Researcher: The target is putative phosphoserine phosphatase 2 from Komagataeibacter.

Target sequence: MTDRFAIVLARHPAVIGAEGLCYGQRDVALADGWERMADGLRTVMQGVGCRILFSSPARRCQMVAERVAEFMNLELKVDSRLREISFGEWEGRPWTHISRTALDAWAADVSDFTPPGGESGRDLRARVRQFWNDMQQYGQSCAVLTHGGPLRLMQGMVHGMPGSLLAPSPPMGSVRVIEQGPPGIRTGQPESHIPSQLPLHQERLRFGRQPAVVRTGT

Starting minibinder sequence: MPRRRRRRREWYSEELEEEAEEAARLLKRFSEMMRELEKSGSPEARRKVAELMKLYIELLSRFQI

In silico complex, binder last:
């Protein structure tokens, strides 16, 4: 591929009714105003000519993605590899009701510890990397609407690094554009050289609020 | 090794890894402090444990959603 293309990374917007709960892959409801994030994502995708949208099947992602796909008249690609890490039997419990010994073990070894019935960080990384590799073969702009865990790993993959599940996640409702392509092709910078500062694209919400959450790379 | 040649955009994930390591250390520290205070059992220790538990849970909750 000799042309540049964009990868648009987005995190689902705010949820409601889940404060203090461990929910992983458990569905939780979107808070009011999620439609504004869908419009912001659509606007970013239009701005970079992106017509491929992947979404986690979680309702908090898929509902947003369905609205975007309908507005843009595109086929939504739902991909289970984009789900958040499974916390298994912890899901639905307040964090305060999970044993501190188990939480300590998880935090000390996110890669190998597996909550009962859930996934280890290694399990998550494997399926996210598989998705990332497949998406890259499209050779054209793609948008991905997913969760904090997969996005933290994808941030690493953008830079050829492993990423960390203990790293700060992008804010909910944020949209980040990463330009990809061979060096020297763009009037500007190819995304293959784009650092994390460059992928920060300022999220455009159309009403008078200006979240400076994600930047397009340079 | 000139630091000005470090392309800050390519190294953004390293800064996130440093923040992740700090978060892991902080979680461990909160847990150790709570365990030590729990040996006392005094009313003051129990109140401090409750405060630390809130911070511990707040930090943990950042890892999912």
């Amino acid at each position: 591929m000799t042309d540049r293309f964009a990868i648009v990374l987005a995190r689902h917007p705010a949820v409601i009714g889940a404060e203090g709960l461990c929910y992983g892959q458990r569905d939780v409801a979107l808070a009011d105003g999620w439609e504004r994030m869908a419009d912001g994502l659509r606007t970013v995708m239009q701005g970079v000519g992106c017509r491929i949208l992947f979404s986690s099947p979680a309702r908090r992602c898929q509902m947003v993605a369905e609205r975007v796909a309908e507005f843009m008249n595109l086929e939504l690609k739902v991909d289970s590899r984009l789900r958040e890490i499974s916390f298994g039997e912890w899901e639905g419990r307040p964090w305060t009701h999970i044993s501190r010994t188990a939480l300590d073990a998880w935090a000390a070894d996110v890669s190998d510890f597996t909550p009962p019935g859930g996934e280890s960080g290694r399990d998550l990384r494997a399926r996210v990397r598989q998705f990332w590799n497949d998406m890259q073969q499209y050779g054209q702009s793609c948008a991905v609407l997913t969760h904090g865990g997969p996005l933290r790993l994808m941030q690493g993959m953008v830079h050829g690094m492993p990423g960390s599940l203990l790293a700060p996640s992008p804010p909910m409702g944020s949209v980040r554009v990463i330009e990809q392509g061979p060096p020297g092709i763009r009037t500007g910078q190819p995304e293959s050289h784009i650092p994390s500062q460059l992928p920060l694209h300022q999220e455009r919400l159309r009403f008078g609020r200006q979240p400076a959450v994600v930047r397009t790379g340079t | 090794m000139p630091r000005r040649r470090r392309r800050r955009r390519e190294w953004y994930s390293e800064e996130l890894e440093e923040e992740a390591e700090e978060a892991a250390r902080l979680l461990k520290r909160f847990s150790e402090m709570m365990r030590e205070l729990e040996k006392s059992g005094s009313p003051e220790a129990r109140r401090k444990v409750a405060e630390l538990m809130k911070l511990y849970i707040e930090l943990l909750s950042r890892f999912q959603i």

Modeller: Every structure and change in binding here is a computational prediction, not a measurement.

Researcher: What does R7->E + S13->F + M53->W do to the starting binder?

Modeller: It scores about level with the start, which remains the incumbent, our best design so far. F13 adds contacts with target Q155 and G156, and W53 rests against target T96, R100 and L103, while position 7 stays unengaged. However, the binder shifts and its tail, Q64 and I65, loses some contacts, perhaps cancelling those gains.

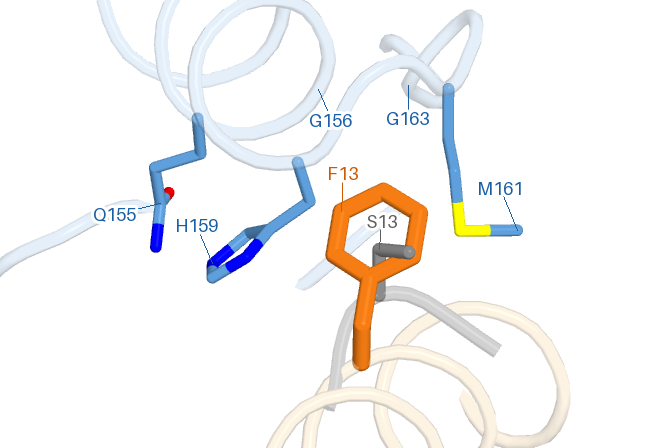
Binder S13->F, old side chain gray and new orange, with target Q155, G156, H159 and M161 in blue. The close-ups each come from a single predicted structure, whose polar contacts are dashed; the text follows the consensus of the predictions, so the two can differ.

Researcher: How about E10->N + E38->M + I65->L?

Modeller: That scores far below the incumbent. Methionine cannot keep binder E38's salt bridge to target R100, and leucine reshapes a residue that sat against target H12, Y23 and M172. Either could matter, but the new placement is uncertain.

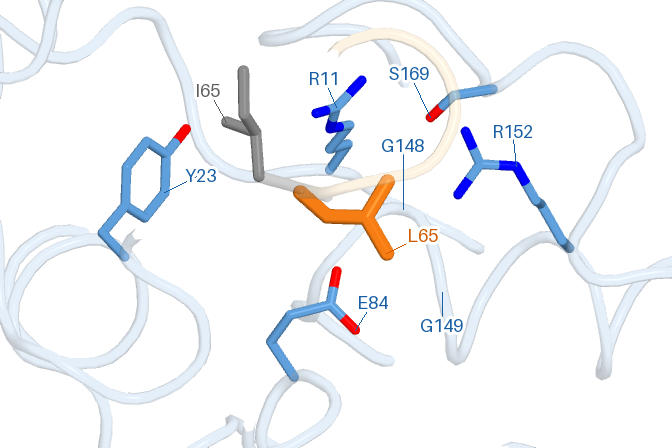
Binder I65->L with target R11, Y23 and G148.

Researcher: And R8->E + A24->Y + Y56->N?

Modeller: Also far below, with no reliable arrangement predicted. Y56, on the binder's second helix, lay against target R100 and L103 and hydrogen-bonded to D104. Asparagine probably lacks that reach, though the other mutations may contribute.

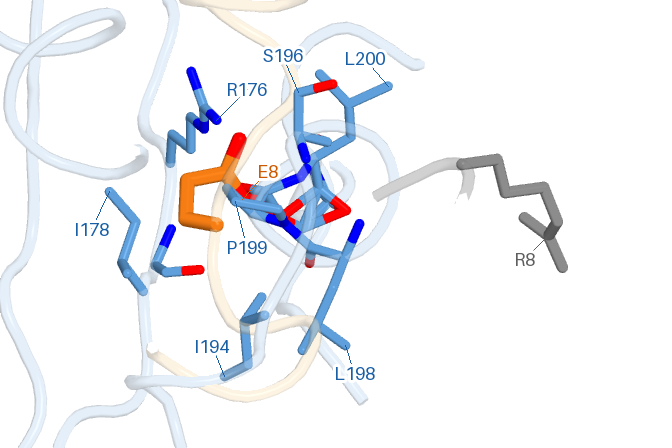
Binder R8->E, overlaid on the incumbent's pose, with target R176, I194 and S196.

Researcher: What about R35->K + I57->M + L60->M?

Modeller: The design scores below the incumbent. Binder I57 touched target W95, L60 met target L103 and W106, and R35 paired with target D104. Flexible methionines may fit those hydrophobic surfaces less snugly, but their contacts are unresolved.

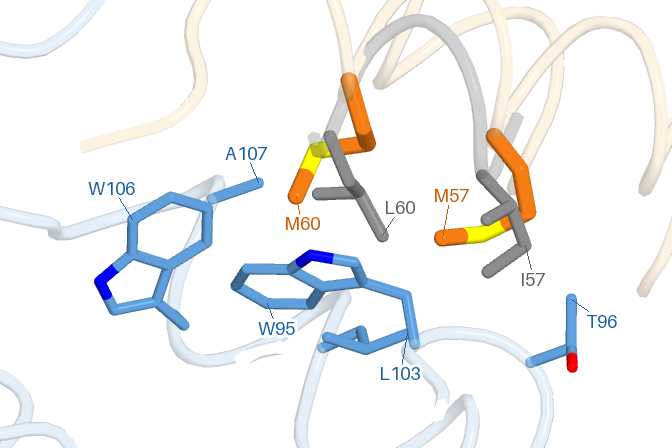
Binder L60->M and I57->M with target W95, L103 and W106.

Researcher: Where does E14->K + A20->P + I65->L land?

Modeller: Below the incumbent, without a dependable pose. Binder A20 nestled against target L166 and A167, and proline could distort the first helix there. Its effect cannot be separated from the others.

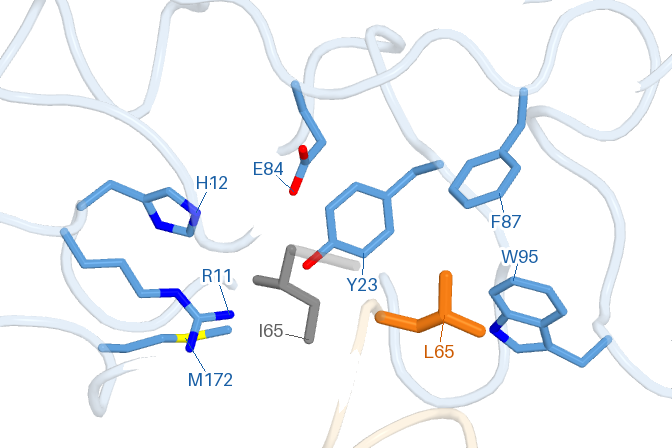
Binder I65->L, overlaid on the incumbent's pose, with target H12, Y23 and M172.

Researcher: And E10->Q + A20->Y + F63->L?

Modeller: This too scores below. Tyrosine may crowd the space around binder A20, while leucine changes the side chain facing target W106 and L166. The predicted complex is too uncertain to distinguish these effects.

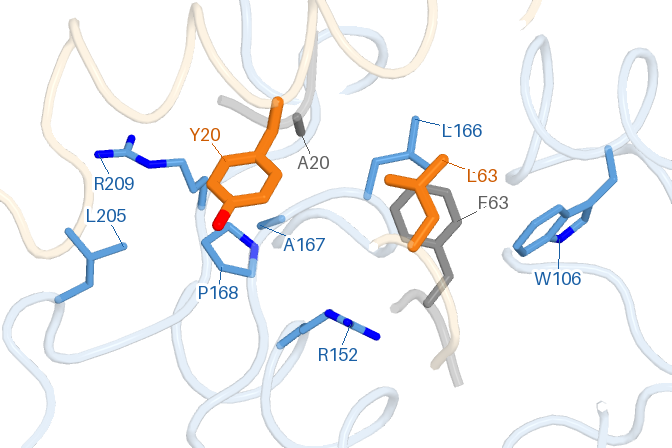
Binder F63->L and A20->Y with target W106, L166 and A167.

Researcher: What happens with L16->S + E38->R + S61->P?

Modeller: It falls far below the incumbent and cannot be placed reliably. Serine shrinks the binder's hydrophobic surface facing target A167 and P168, arginine puts a like charge opposite target R100, and proline may disrupt the second helix.

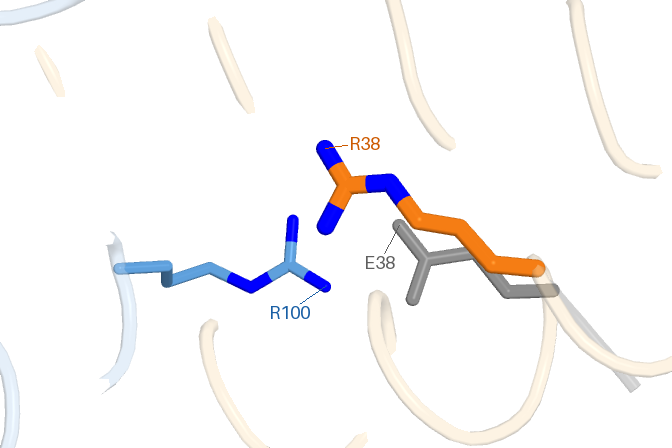
Binder E38->R, overlaid on the incumbent's pose, with target R100.

Researcher: How does E10->M + E17->A + F63->H fare?

Modeller: It scores below, with its position unsettled. Binder E10 and E17 only grazed the target, whereas F63 leaned on target W106 and L166. Histidine may be too polar for that patch.

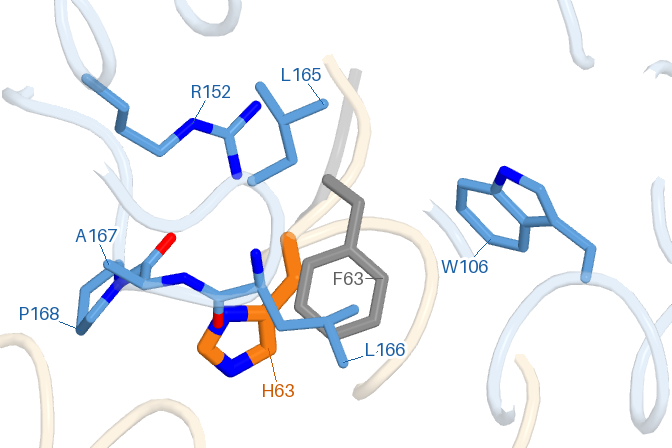
Binder F63->H with target W106, R152 and L166.

Researcher: And L16->I + R35->M + S61->N?

Modeller: Below the incumbent again. Methionine gives up binder R35's salt bridge to target D104, and isoleucine changes the shape presented to target A167 and P168. No trustworthy structure shows which matters.

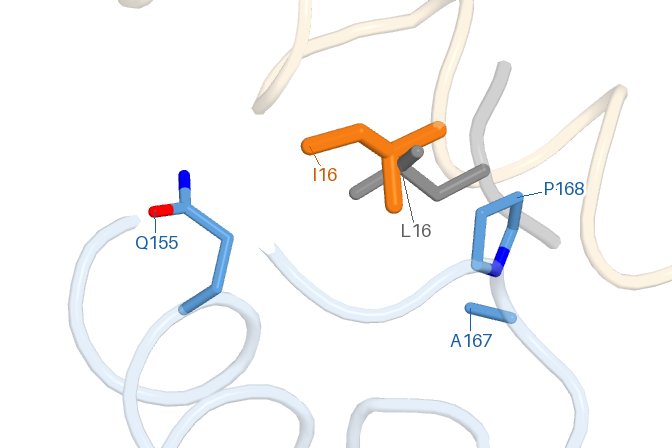
Binder L16->I with target Q155, A167 and P168.

Researcher: What comes of R9->G + L16->F + A20->L?

Modeller: A score below the incumbent's, and an ambiguous placement. Binder L16 and A20 together covered target L166 through P168. Larger residues may not fit there, and glycine could loosen the helix.

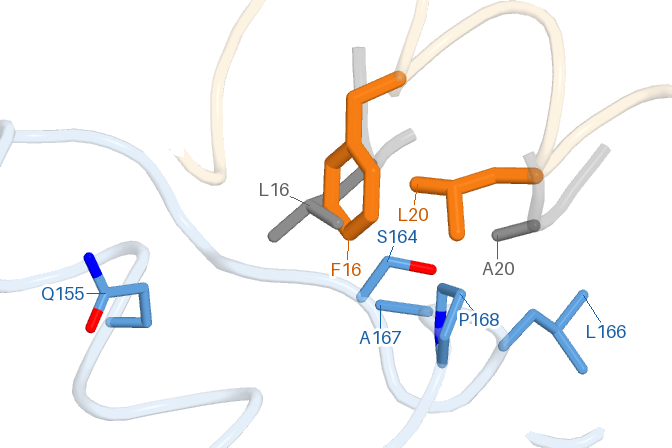
Binder A20->L and L16->F with target L166, A167 and P168.

Researcher: How about A20->N + S31->N + M53->N?

Modeller: That design scores far below. Asparagine brings a polar group to the hydrophobic contact at binder position 20, and may disturb binder S31's hydrogen bond to target D104. The new contacts cannot be established.

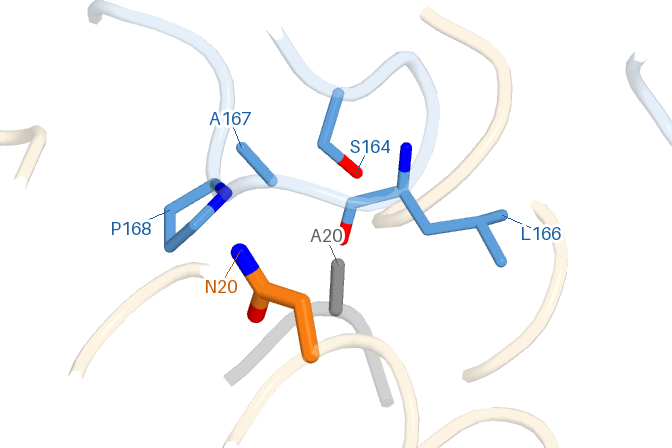
Binder A20->N with target S164, L166 and A167.

Researcher: And R8->Y + R9->E + E38->I?

Modeller: Far below, with no clear docking. Binder R8 and R9 only brushed the target, so losing the salt bridge from E38 to target R100 is a plausible cause. Every replacement of E38 scores far below, though always alongside other mutations.

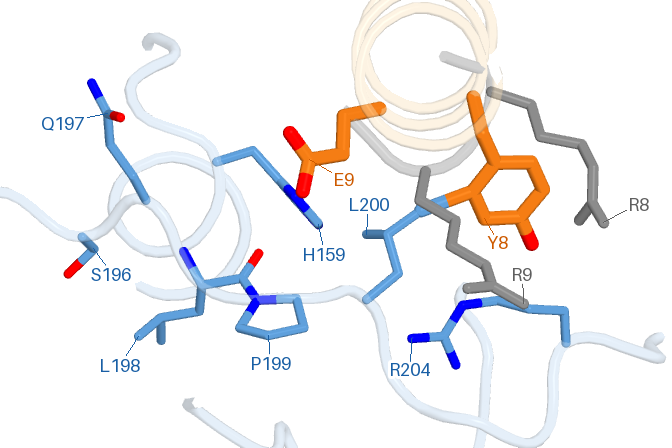
Binder R9->E and R8->Y with target H159, S196 and Q197.

Researcher: What does R7->E + F63->I + I65->E give?

Modeller: It scores far above and becomes the incumbent. Binder I63 keeps the contacts with target W106, L166 and R152 and adds V110 and L165, suggesting a better fit to this hydrophobic patch. Binder E65 loses isoleucine's packing but bonds through its backbone to target R11 and S169, while E7 has no lasting partner. As the pose shifts, binder L27, S31 and L60 gain target L166, R100 and A107, respectively. No mutation can take sole credit.

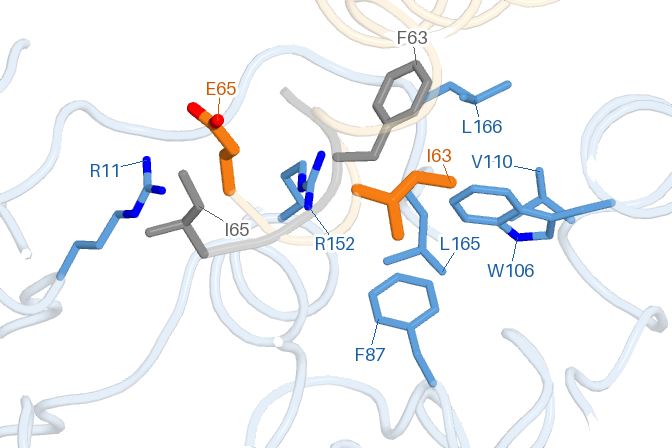
Binder F63->I and I65->E with target R11, W106, V110, L165 and L166.

Researcher: From that design, what about S13->A + M34->F + Q64->D?

Modeller: It scores below the new incumbent. Binder D64 loses glutamine's hydrogen bond to the target's L21 backbone and sits near target E84, probably causing repulsion. A13 lets go of target H159, F34 merely retains target R100, and binder S31 loses its hydrogen bonds.

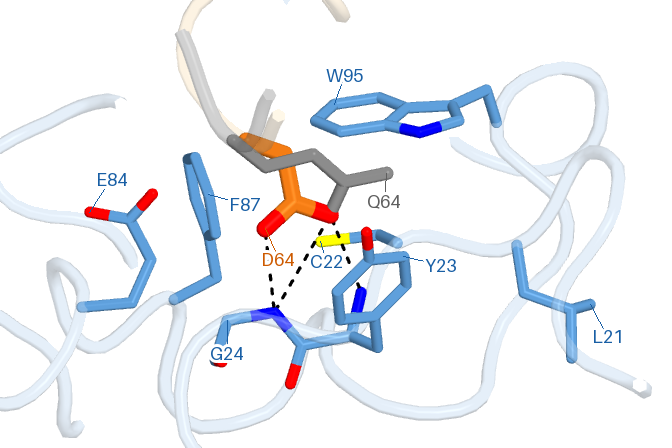
Binder Q64->D with target L21, Y23, G24 and E84.

Researcher: And R8->G + A23->F + E65->D?

Modeller: This scores above the incumbent and replaces it. Binder D65 gains a salt bridge to target R60 and hydrogen bonds to H12, Y23, H147 and the G148 backbone. The shorter acid seems to suit this polar pocket despite nearby target E84. F23 also settles against target L166, which alanine hardly reached, so the gain may be shared. Position 8 stays unengaged.

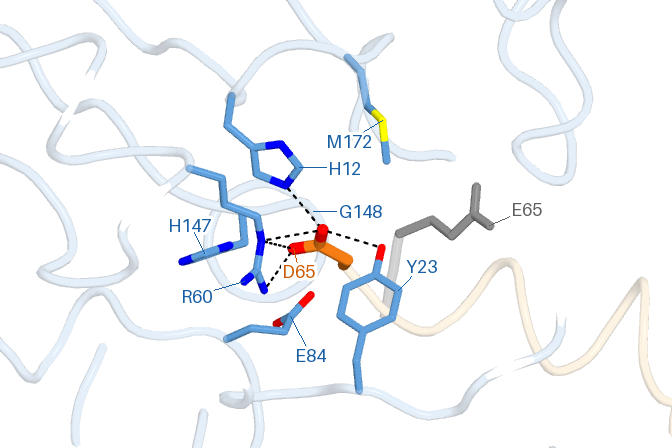
Binder E65->D with target H12, Y23, R60 and H147.

Researcher: Building on that, how does R6->P + R9->T + I57->L do?

Modeller: It scores about even, so the incumbent stays. Binder L57 touches target W95 and T96 as isoleucine did, and position 6 has no steady partner. T9 largely releases target H159, with no evident net cost.

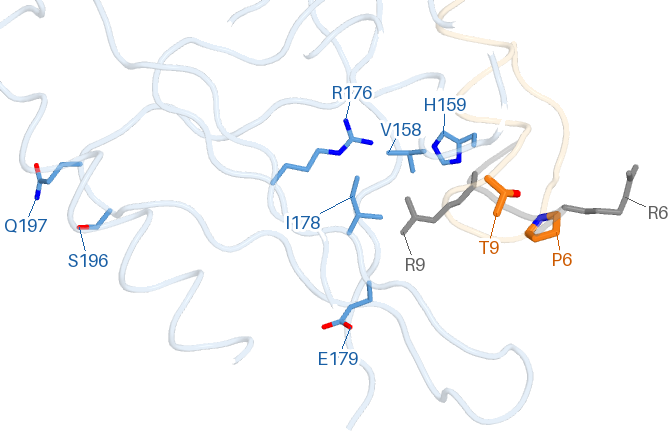
Binder R9->T and R6->P with target V158, H159 and Q197.

Researcher: What about L16->I + I57->V + Q64->H?

Modeller: That comes in far below the incumbent. Binder H64 touches target F87 and W106 but loses glutamine's hydrogen bonds to the L21 and Y23 backbone, possibly unsettling binder D65, which also sheds contacts. Meanwhile, V57 loses target T96, and I16 trades target P168 for A167.

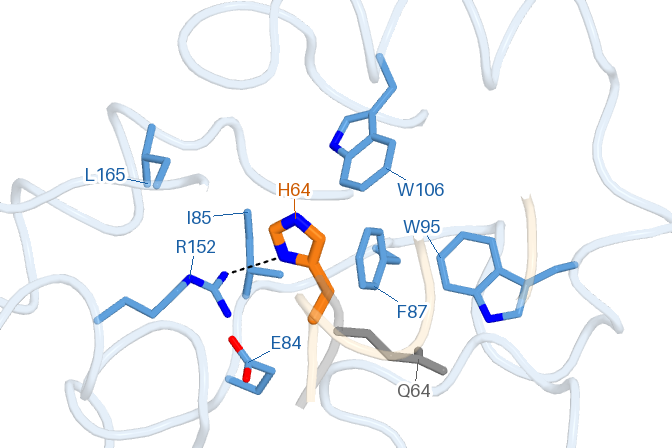
Binder Q64->H with target F87, W95 and W106.

Researcher: And S13->H + I57->W + D65->F?

Modeller: It scores far below the incumbent. Binder F65 only skims the pocket, losing aspartate's salt bridge and hydrogen bonds, and neighbouring Q64 loses contacts too. That probably outweighs H13 reaching target M161 and W57 reaching target G20.

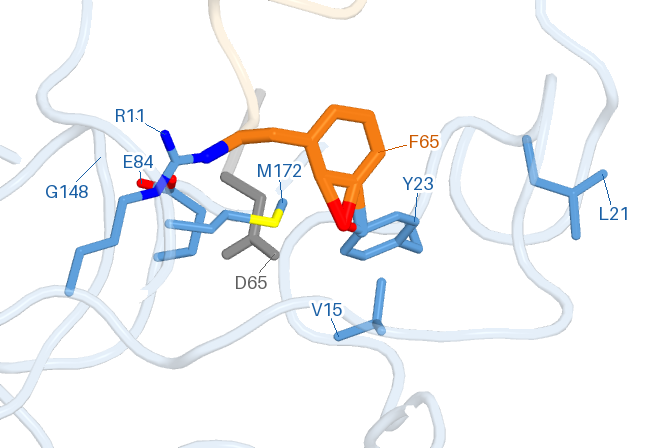
Binder D65->F with target R11, Y23 and G148.

Researcher: Which design is best overall?

Modeller: The one carrying R7->E + R8->G + A23->F + F63->I + I65->D relative to the start. It scores far above the starting design, with a confidently predicted interface.

Final sequence: MPRRRREGREWYSEELEEEAEEFARLLKRFSEMMRELEKSGSPEARRKVAELMKLYIELLSRIQD

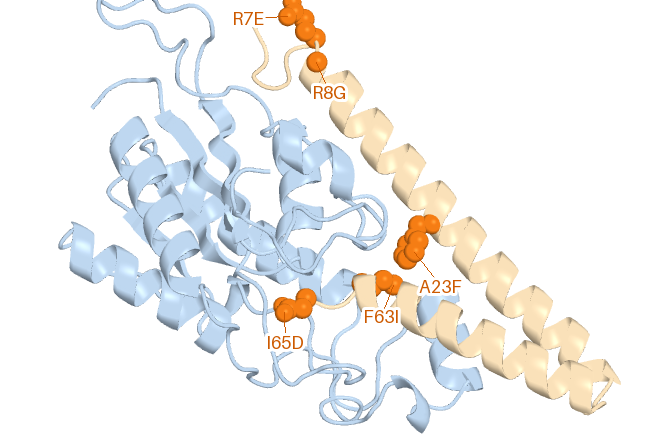
The final complex, with the target pale blue, the binder pale orange and side chains that differ from the start as orange spheres.

Researcher: So what does this target want from a binder?

Modeller: The predictions favor a polar tail: glutamine at 64 to bond with the target's L21 and Y23 backbone, and aspartate at 65 for the pocket lined by H12, Y23, R60 and H147. On the binder's second helix, they favor branched hydrophobic residues at 57, 60 and 63, against target W95, L103, W106 and L166. On the first, L16, a small A20 and an aromatic F23 cover target L166 through P168. Binder E38 supplies an acid for target R100, while binder S31 and Y56 offer hydroxyls to target D104.

Designs score lower when they remove the acid at 38, enlarge position 20, put proline at 20 or 61, place aspartate or histidine at 64, or put phenylalanine at 65. Because the mutations come in groups, each of these preferences remains an inference.